Designing a nanobody against a fungal BolA-like protein

The target was a BolA-like protein from fungi. The site lay across a helical face and the neighbouring edge of a β-sheet.

Target sequence: MLARLRPRSLRFYSTPSPPSGLSNNERALYQKLAKRFSPTALNVQDVSGGCGDFYAIVIASDEFKGLSKIKQHKLVNSALAEEIKSMHGLQLQTMLPGGK

Starting nanobody: QVQLVESGGGLVQPGGSLRLSCAASGFTFSKYTMNWVRQPPGKGLEWVSDINADGSETTYADSVEGRFTIIRDNDKKMVYLQMTSLKTEDTAVYYCARGADQDDDIFTFDYDDYEGQGTQVTVSS

Computed backbone of the complex, before any changes:
Amino acid sequence: MLARLRPRSLRFYSTPSPPSGLSNNERALYQKLAKRFSPTALNVQDVSGGCGDFYAIVIASDEFKGLSKIKQHKLVNSALAEEIKSMHGLQLQTMLPGGK
Amino acid sequence: QVQLVESGGGLVQPGGSLRLSCAASGFTFSKYTMNWVRQPPGKGLEWVSDINADGSETTYADSVEGRFTIIRDNDKKMVYLQMTSLKTEDTAVYYCARGADQDDDIFTFDYDDYEGQGTQVTVSS
């Protein structure tokens, strides 16, 4: 079990493990975002009933510090530029570690 | 009902300029981030640009940064995309999209929420 120390980041692991039960497409997106942003929280969900057309993503990362929301969203949109080509929609929530 | 009506597209030569317009109705326009997205022929959607609710911040896809400018007029409920130095790769149907409500900080684009037909931009010699 990893103990949560007073320092603000979780330095014992680089990213959360993917949840079990992700589809192949959800897992691919999850792994790409995990590698790019080293997030402290990450959720990727196909909300199109499994068609891979529409995703809801929640991501928390230190990479977002000092950026306004619109700039945080651009970082993620740029990282997913190729994947967005096969989507019809995206819900994206970005935040700092700790839910801000 | 939310309505977004795009206009201003056309045929231009490479290196040319166009200004696209989007007229919004049916929602509190000044509370929402607005986007431009495009769909090149036979290809998937590409996000192009985003502007926050009061227009003080903008972002652009790398492929258009430095060439395109997103502008909004909250009094007239309009979004514009000023395009310059157009390339053949910019050929697409362009759609405006309602983005995040400024109060909930969620970016959304949803091609299927559009009621308009978009506006065609063709860059060809």

All structures and binding outcomes here were computed, not measured. Numbering runs sequentially along each chain and follows no antibody scheme.

In the starting design, binder Trp47, Asp50, Glu57 and Thr59 covered the target helix between Ile70 and Asn77, while binder Asp62 and Glu65 formed salt bridges with target Lys74. The nanobody's long third loop, CDR3, made backbone hydrogen bonds to target His88, Leu90 and Leu92. Each variant carried binder substitutions and was compared with the best design so far, the reference, which changed only when a variant beat it.

The first variant combined Ile106Leu, Phe107Arg and Phe109Trp. Ile106 had rested on target Gln93, Phe107 on His73, Asn77 and Leu92, and Phe109 on Ile84 and Leu90. Under these substitutions, predicted affinity fell. No reliable pose emerged, though a new charge and a larger ring may have fitted poorly where the phenylalanines had packed.

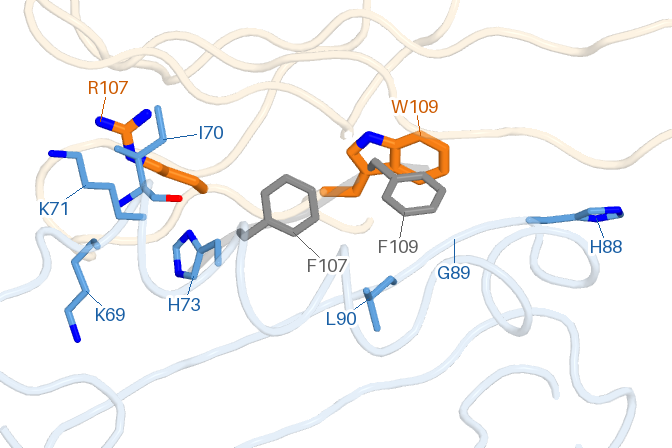
Phe107Arg and Phe109Trp laid onto the earlier pose near target His73, His88 and Leu90, with old side chains gray, new ones orange and target residues blue. In every panel, a dashed line is a polar contact in that particular model; the description keeps to bonds found in a majority of the models.

Next came Tyr111Phe and Asp113Ala. Tyr111 had shared a backbone hydrogen bond with target His88, whereas Asp113 had no lasting contact. Carrying this pair, the modelled complex appeared more stable, and the variant became the reference. Phe111 kept the bond and also packed against His88, while binder Phe107, Phe109 and Asp105 gained contacts. A less polar loop may have settled more closely, though either substitution could have been responsible.

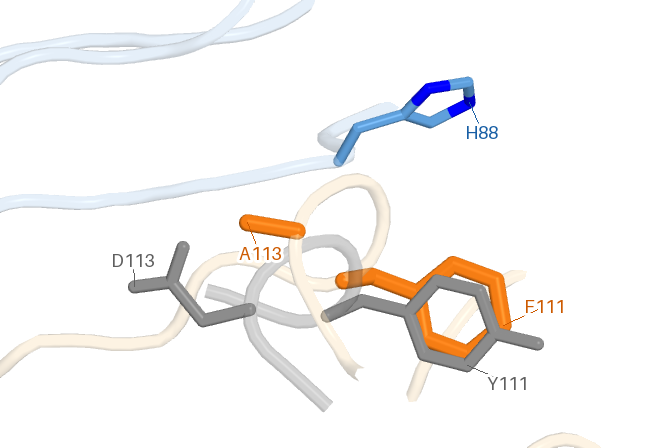
Tyr111Phe and Asp113Ala with target His88, the old binder laid onto the new pose.

Thr33Glu and Phe107Trp changed a residue that grazed target Ile70 and the ring lying against target His73, Asn77, Leu90 and Leu92. In the prediction, this variant seemed to bind about as strongly as the reference. Trp107 kept those partners, suggesting room for a larger aromatic group. Glu33 found no steady partner, and some neighbouring CDR3 contacts disappeared.

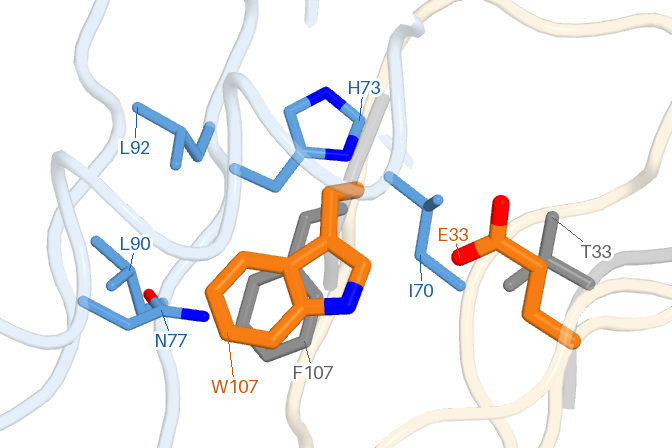
Phe107Trp and Thr33Glu with target Ile70, His73, Asn77, Leu90 and Leu92.

Arg98Gln, Ile106Gln and Phe109Leu followed. Arg98 had no steady contact, Ile106 lay on target Gln91 and Gln93, and Phe109 on target Ile84, His88, Gly89 and Leu90. Against the reference, they were predicted to leave binding essentially unchanged. Gln106 only brushed the target, and Leu109 retained just the backbone bond to Leu90. The packing of the ring at 109 was therefore perhaps dispensable.

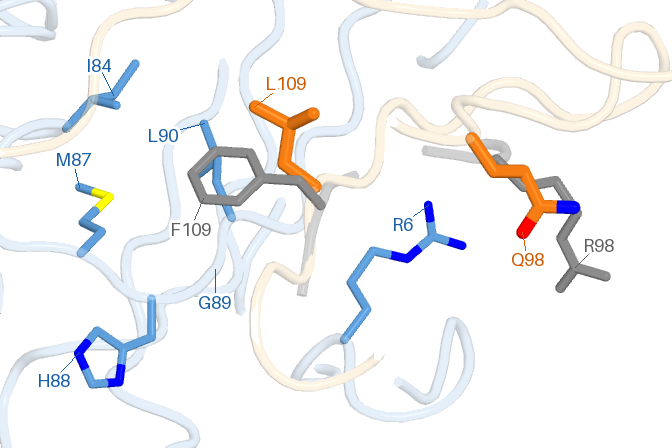
Phe109Leu and Arg98Gln with target Ile84, His88, Gly89 and Leu90.

Ile106Gln was also tried with Glu57Arg and Asp110Val. On the target, Glu57 had hydrogen-bonded to Ser68 and touched Ile70, Ile106 had met Gln91 and Gln93, and Asp110 had leaned on Phe54. This binder was predicted to stick far worse than the reference, and could not be placed confidently. Since Gln106 had been tolerated before, the other substitutions were likelier causes, with Arg57 possibly repelled by the lysine-rich helix.

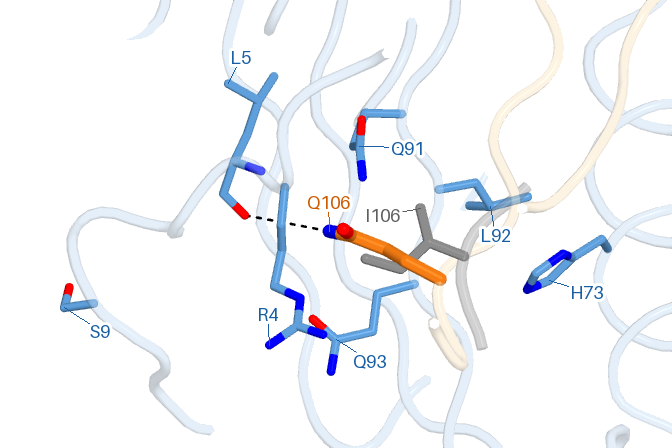
Ile106Gln with target His73, Gln91, Leu92 and Gln93.

Asn52Gly and Phe111Lys replaced side chains resting on target Ile70 and His88, respectively. Under these substitutions, computed affinity moved downward. Gly52 scarcely reached Ile70, whereas Lys111 preserved both packing and the backbone bond at His88. Poorer coverage of Ile70 was a plausible cause, although the new charge may also have mattered.

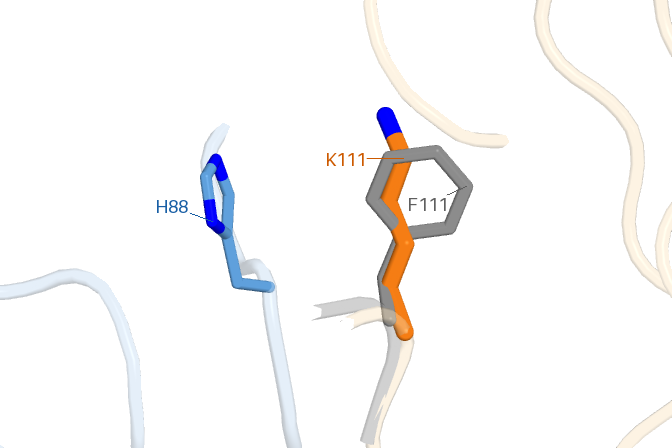
Phe111Lys beside target His88.

Glu57Asp shortened the acid at target Ser68 and Ile70, while Phe109Val removed the ring from the patch around target Ile84 and Leu90. Carrying both, the modelled complex appeared less stable than the reference. Asp57 kept its partners and added a salt bridge to target Lys71, but Val109 held only its backbone bond, and binder Phe107 lost target Asn77 and Leu90. Looser CDR3 packing may have outweighed the new charge pair.

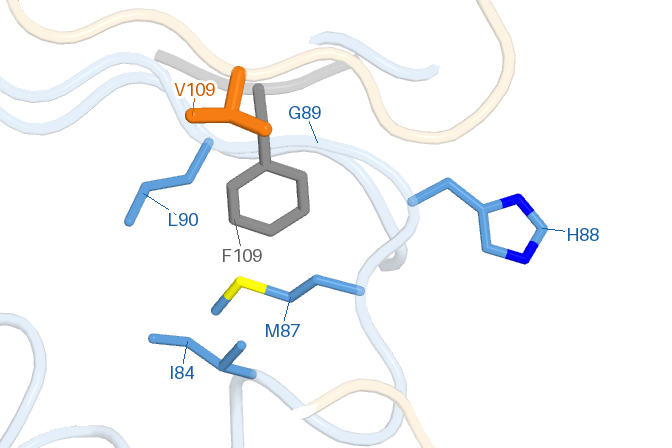
Phe109Val with target Ile84, His88, Gly89 and Leu90.

Another variant joined Glu57Tyr, Thr59Asp and Thr108Gln. Glu57 had contacted target Ser68 and Ile70, Thr59 had nestled among Ile70, Lys71 and Lys74, and Thr108 had touched Gln91. It seemed from the prediction to bind much less strongly than the reference. Without a dependable pose the cause stayed uncertain, but a bulky ring and a partly buried acid could both have disturbed the fit against the helix.

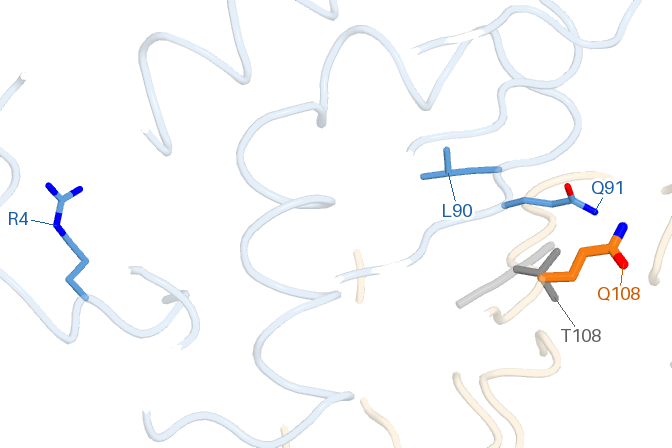
Thr108Gln with target Arg4, Leu90 and Gln91.

Asp105Ser came with Phe109Ala. Asp105 had made a salt bridge to target Lys69 and hydrogen bonds to His73 and Gln93, while Phe109 covered the patch around target Ile84. Against the reference, the pair was predicted to make a much poorer binder. No convincing pose was found, perhaps because polar and hydrophobic support for the loop went together.

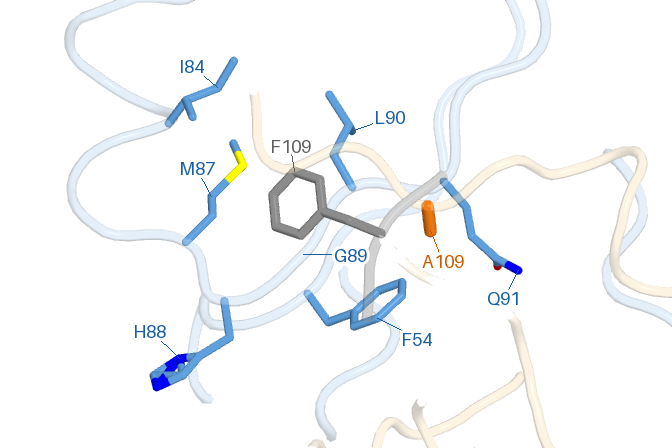
Phe109Ala with target Phe54, Ile84, His88 and Leu90.

Ala100Pro and Phe107Thr altered a residue with no lasting contact and the ring spanning target His73, Asn77, Leu90 and Leu92. The binder bearing them was expected to stick worse than the reference. Its placement was unresolved. Threonine was probably too small to bridge helix and strand, and proline may have constrained the loop unfavourably.

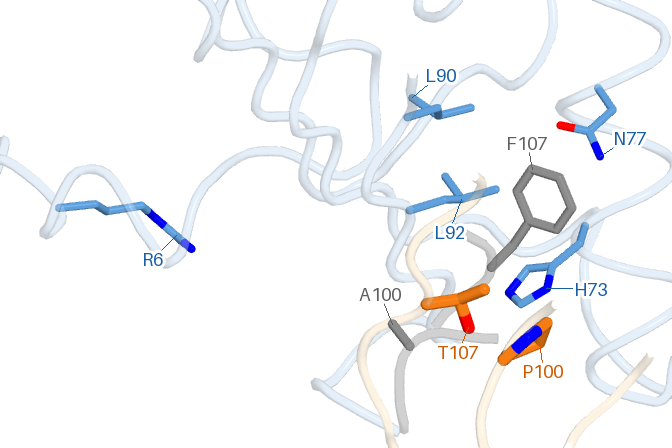
Phe107Thr and Ala100Pro with target His73, Asn77, Leu90 and Leu92.

Thr33Tyr was then paired with Phe109Ile. Thr33 had only skimmed target Ile70, and Phe109 had packed on target Ile84, His88, Gly89 and Leu90. Under these substitutions, predicted affinity rose, and both entered the reference. Tyr33 now packed against Ile70, while Ile109 kept only the backbone bond to Leu90. Fuller burial of Ile70 offered a reasonable explanation, although neither substitution was tested alone.

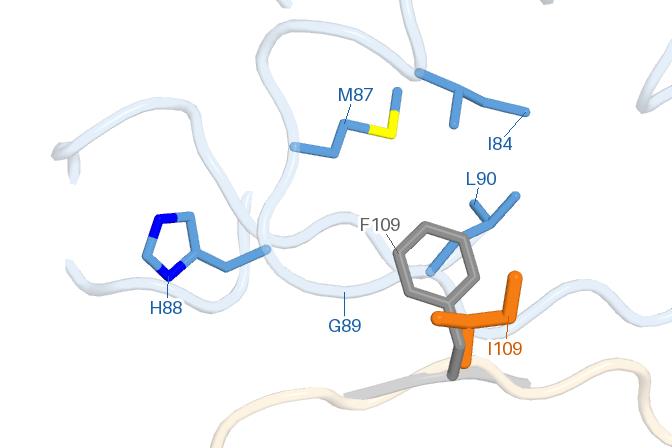
Phe109Ile with target Ile84, His88, Gly89 and Leu90.

On that background came Ala100Ile and Phe107Tyr. Ala100 still lacked a partner, and Phe107 still met target His73, Asn77, Leu90 and Leu92. Carrying the pair, the computed complex appeared less stable than the reference. Ile100 grazed His73, Tyr107 lost Asn77 and Leu90, and binder Ile106 left target Gln93. The added hydroxyl may have displaced the ring from its partly hydrophobic seat.

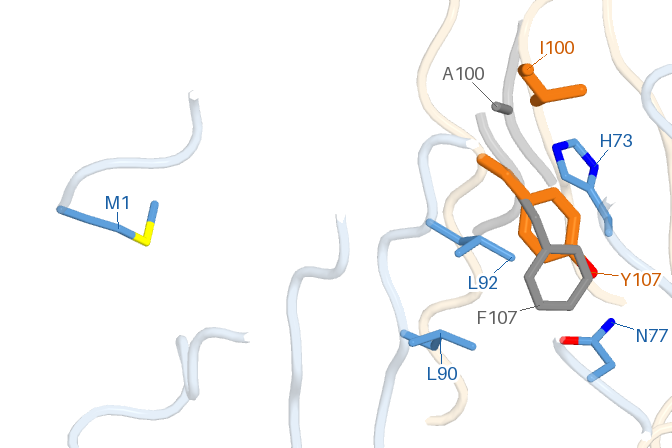
Phe107Tyr and Ala100Ile with target His73, Asn77, Leu90 and Leu92.

Asp50Lys, Ile51Thr and Asp101Tyr were made together. Asp50 had packed against target Ile70, Ile51 had brushed it, and Asp101 had no steady contact. This variant seemed, as modelled, to bind far less strongly than the reference. There was no trustworthy pose to inspect, but reversing a charge near the target's helical lysines was a plausible liability.

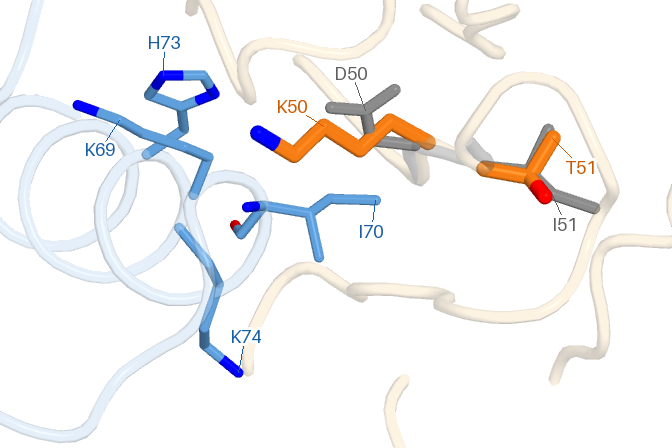
Asp50Lys and Ile51Thr laid onto the earlier pose near target Lys69, Ile70, His73 and Lys74.

Ile109Phe and Asp110Tyr changed the residue backbone-bonded to target Leu90 and its neighbour on target Phe54. Against the reference, they were predicted to give a poorer binder. Tyr110 stayed on Phe54 and binder Phe111 gained contacts, but Phe109 now packed on target His73 and Leu92, while binder Phe107 lost its packing on Asn77 and Leu92. The rings at 107 and 109 may have competed for one surface.

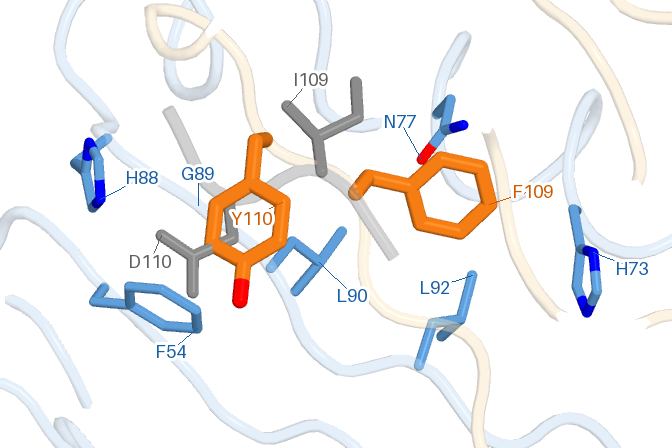
Ile109Phe and Asp110Tyr with target Phe54, His73, Leu90 and Leu92.

Tyr32Phe, Phe107Tyr and Asp110Pro came next. Tyr32 had no regular partner, Phe107 bridged the target's helix and strand, and Asp110 touched target Phe54. The resulting binder was predicted to stick far worse than the reference, with no well-defined pose. Proline may have distorted the stretch that paired with the target strand, adding to any cost of Tyr107.

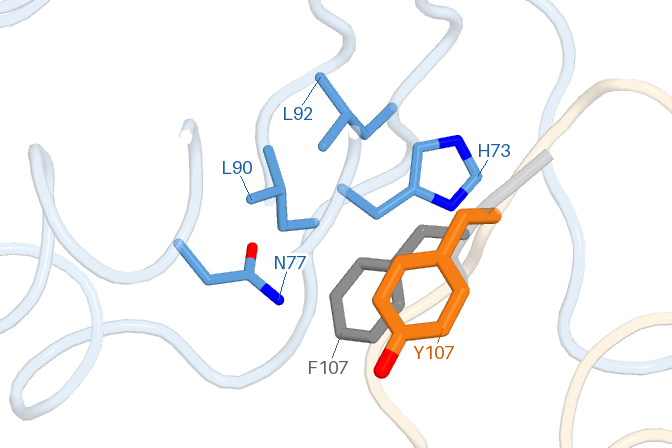
Phe107Tyr with target His73, Asn77, Leu90 and Leu92.

Thr59Gln and Phe107Thr replaced the threonine among target Ile70, Lys71 and Lys74 and the ring between target His73 and Leu92. Under these substitutions, predicted affinity dropped steeply. The binder could not be positioned reliably. Losing the ring was again a suspect, and the longer glutamine may have crowded the helix.

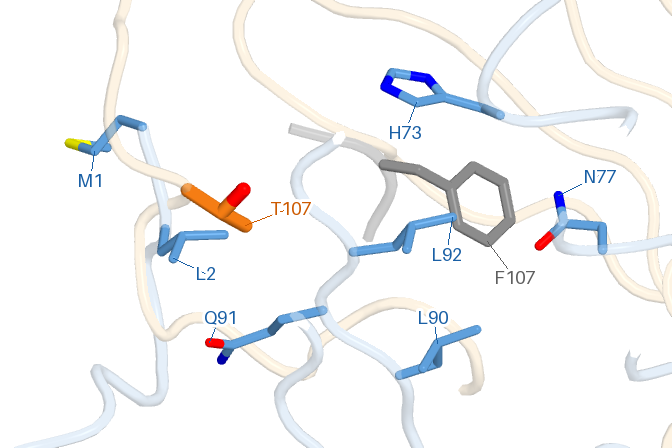
Phe107Thr laid onto the earlier pose near target His73, Asn77, Leu90 and Leu92.

Thr58Met, Asp110Asn and Asp112Ile were combined. Thr58 and Asp112 had lightly touched target Ile70 and His88, respectively, and Asp110 had rested on target Phe54. Carrying all three, the modelled complex appeared far more stable, and this variant became the reference.

The pose shifted. Ile112 took over Phe54, Asn110 made a backbone bond to target Leu90 and packed on Leu92, and the backbone bond to Leu92 passed from binder Phe107 to Thr108. Phe107 left the helix, binder Leu45 reached target Lys85, and Met58 still only grazed Ile70. Removing two acids and offering Phe54 a hydrophobic partner plausibly favoured a new strand register, though the individual contributions were not separated.

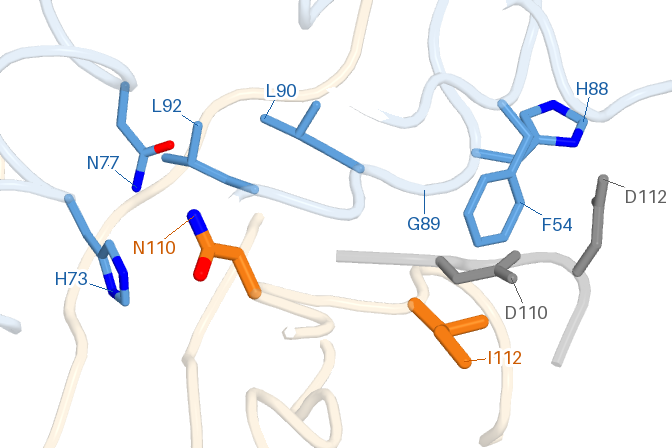
Asp110Asn and Asp112Ile with target Phe54, His88, Leu90 and Leu92, the old binder laid onto the new pose.

Ile112Trp and Tyr114Ser replaced the side chains now lying on target Phe54 and His88. In the prediction, this variant seemed to bind less strongly than the reference. Trp112 kept Phe54 and added a backbone bond to His88, but Ser114 made no steady contact, and binder Leu45, Asp105 and Asn110 each lost an interaction. The missing tyrosine ring or the bulk of tryptophan may have unsettled the loop.

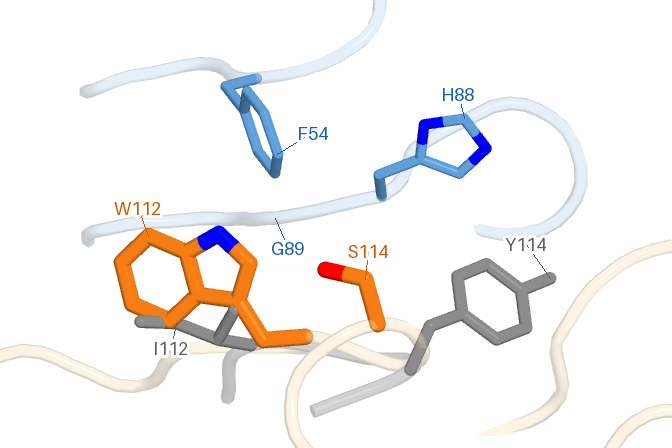
Ile112Trp and Tyr114Ser with target Phe54, His88 and Gly89.

The best design overall carried Thr33Tyr, Thr58Met, Phe109Ile, Asp110Asn, Tyr111Phe, Asp112Ile and Asp113Ala. It was predicted to bind far better than the starting nanobody, through a confidently modelled interface.

Final sequence: QVQLVESGGGLVQPGGSLRLSCAASGFTFSKYYMNWVRQPPGKGLEWVSDINADGSEMTYADSVEGRFTIIRDNDKKMVYLQMTSLKTEDTAVYYCARGADQDDDIFTINFIAYEGQGTQVTVSS

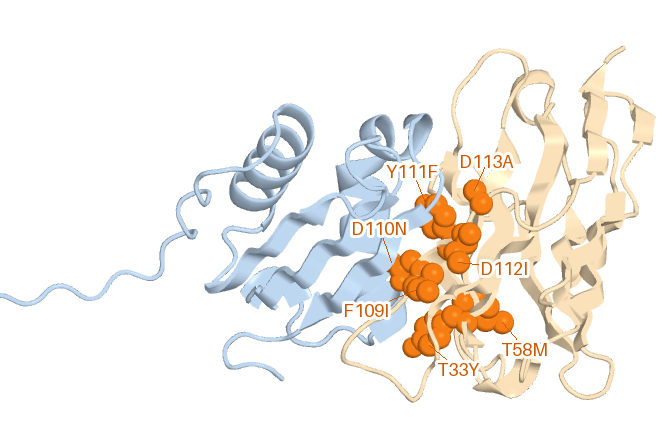
The final complex, with the target pale blue, the binder pale orange and side chains differing from the start as orange spheres.

The predictions favoured a binder that gripped both the helix and the sheet edge. At the helix, that meant surrounding target Ile70 with an aromatic Tyr33, a compact Thr59 and the acids Asp50 and Glu57, while binder Trp47, Asp62 and Glu65 engaged target Lys74. Variants with a positive charge at binder position 50 or 57, or a replacement for Thr59, fared much worse, always alongside other substitutions.

At the sheet edge, they favoured backbone pairing through binder positions 108, 110, 111 and 113, supported by a less acidic, more hydrophobic CDR3. The preferred side chains were an aliphatic Ile109 on target Gln91, a neutral Asn110 on target Leu92, an aromatic Phe111 on target Ile84 and Leu90, an aliphatic Ile112 on target Phe54 and an aromatic Tyr114 on target His88. Before the register shifted, position 107 appeared to need a large, mostly nonpolar ring. With the same caution about combined substitutions, the predictions argued against proline in this loop, small residues at 109, and extra aromatic bulk at 110 or 112.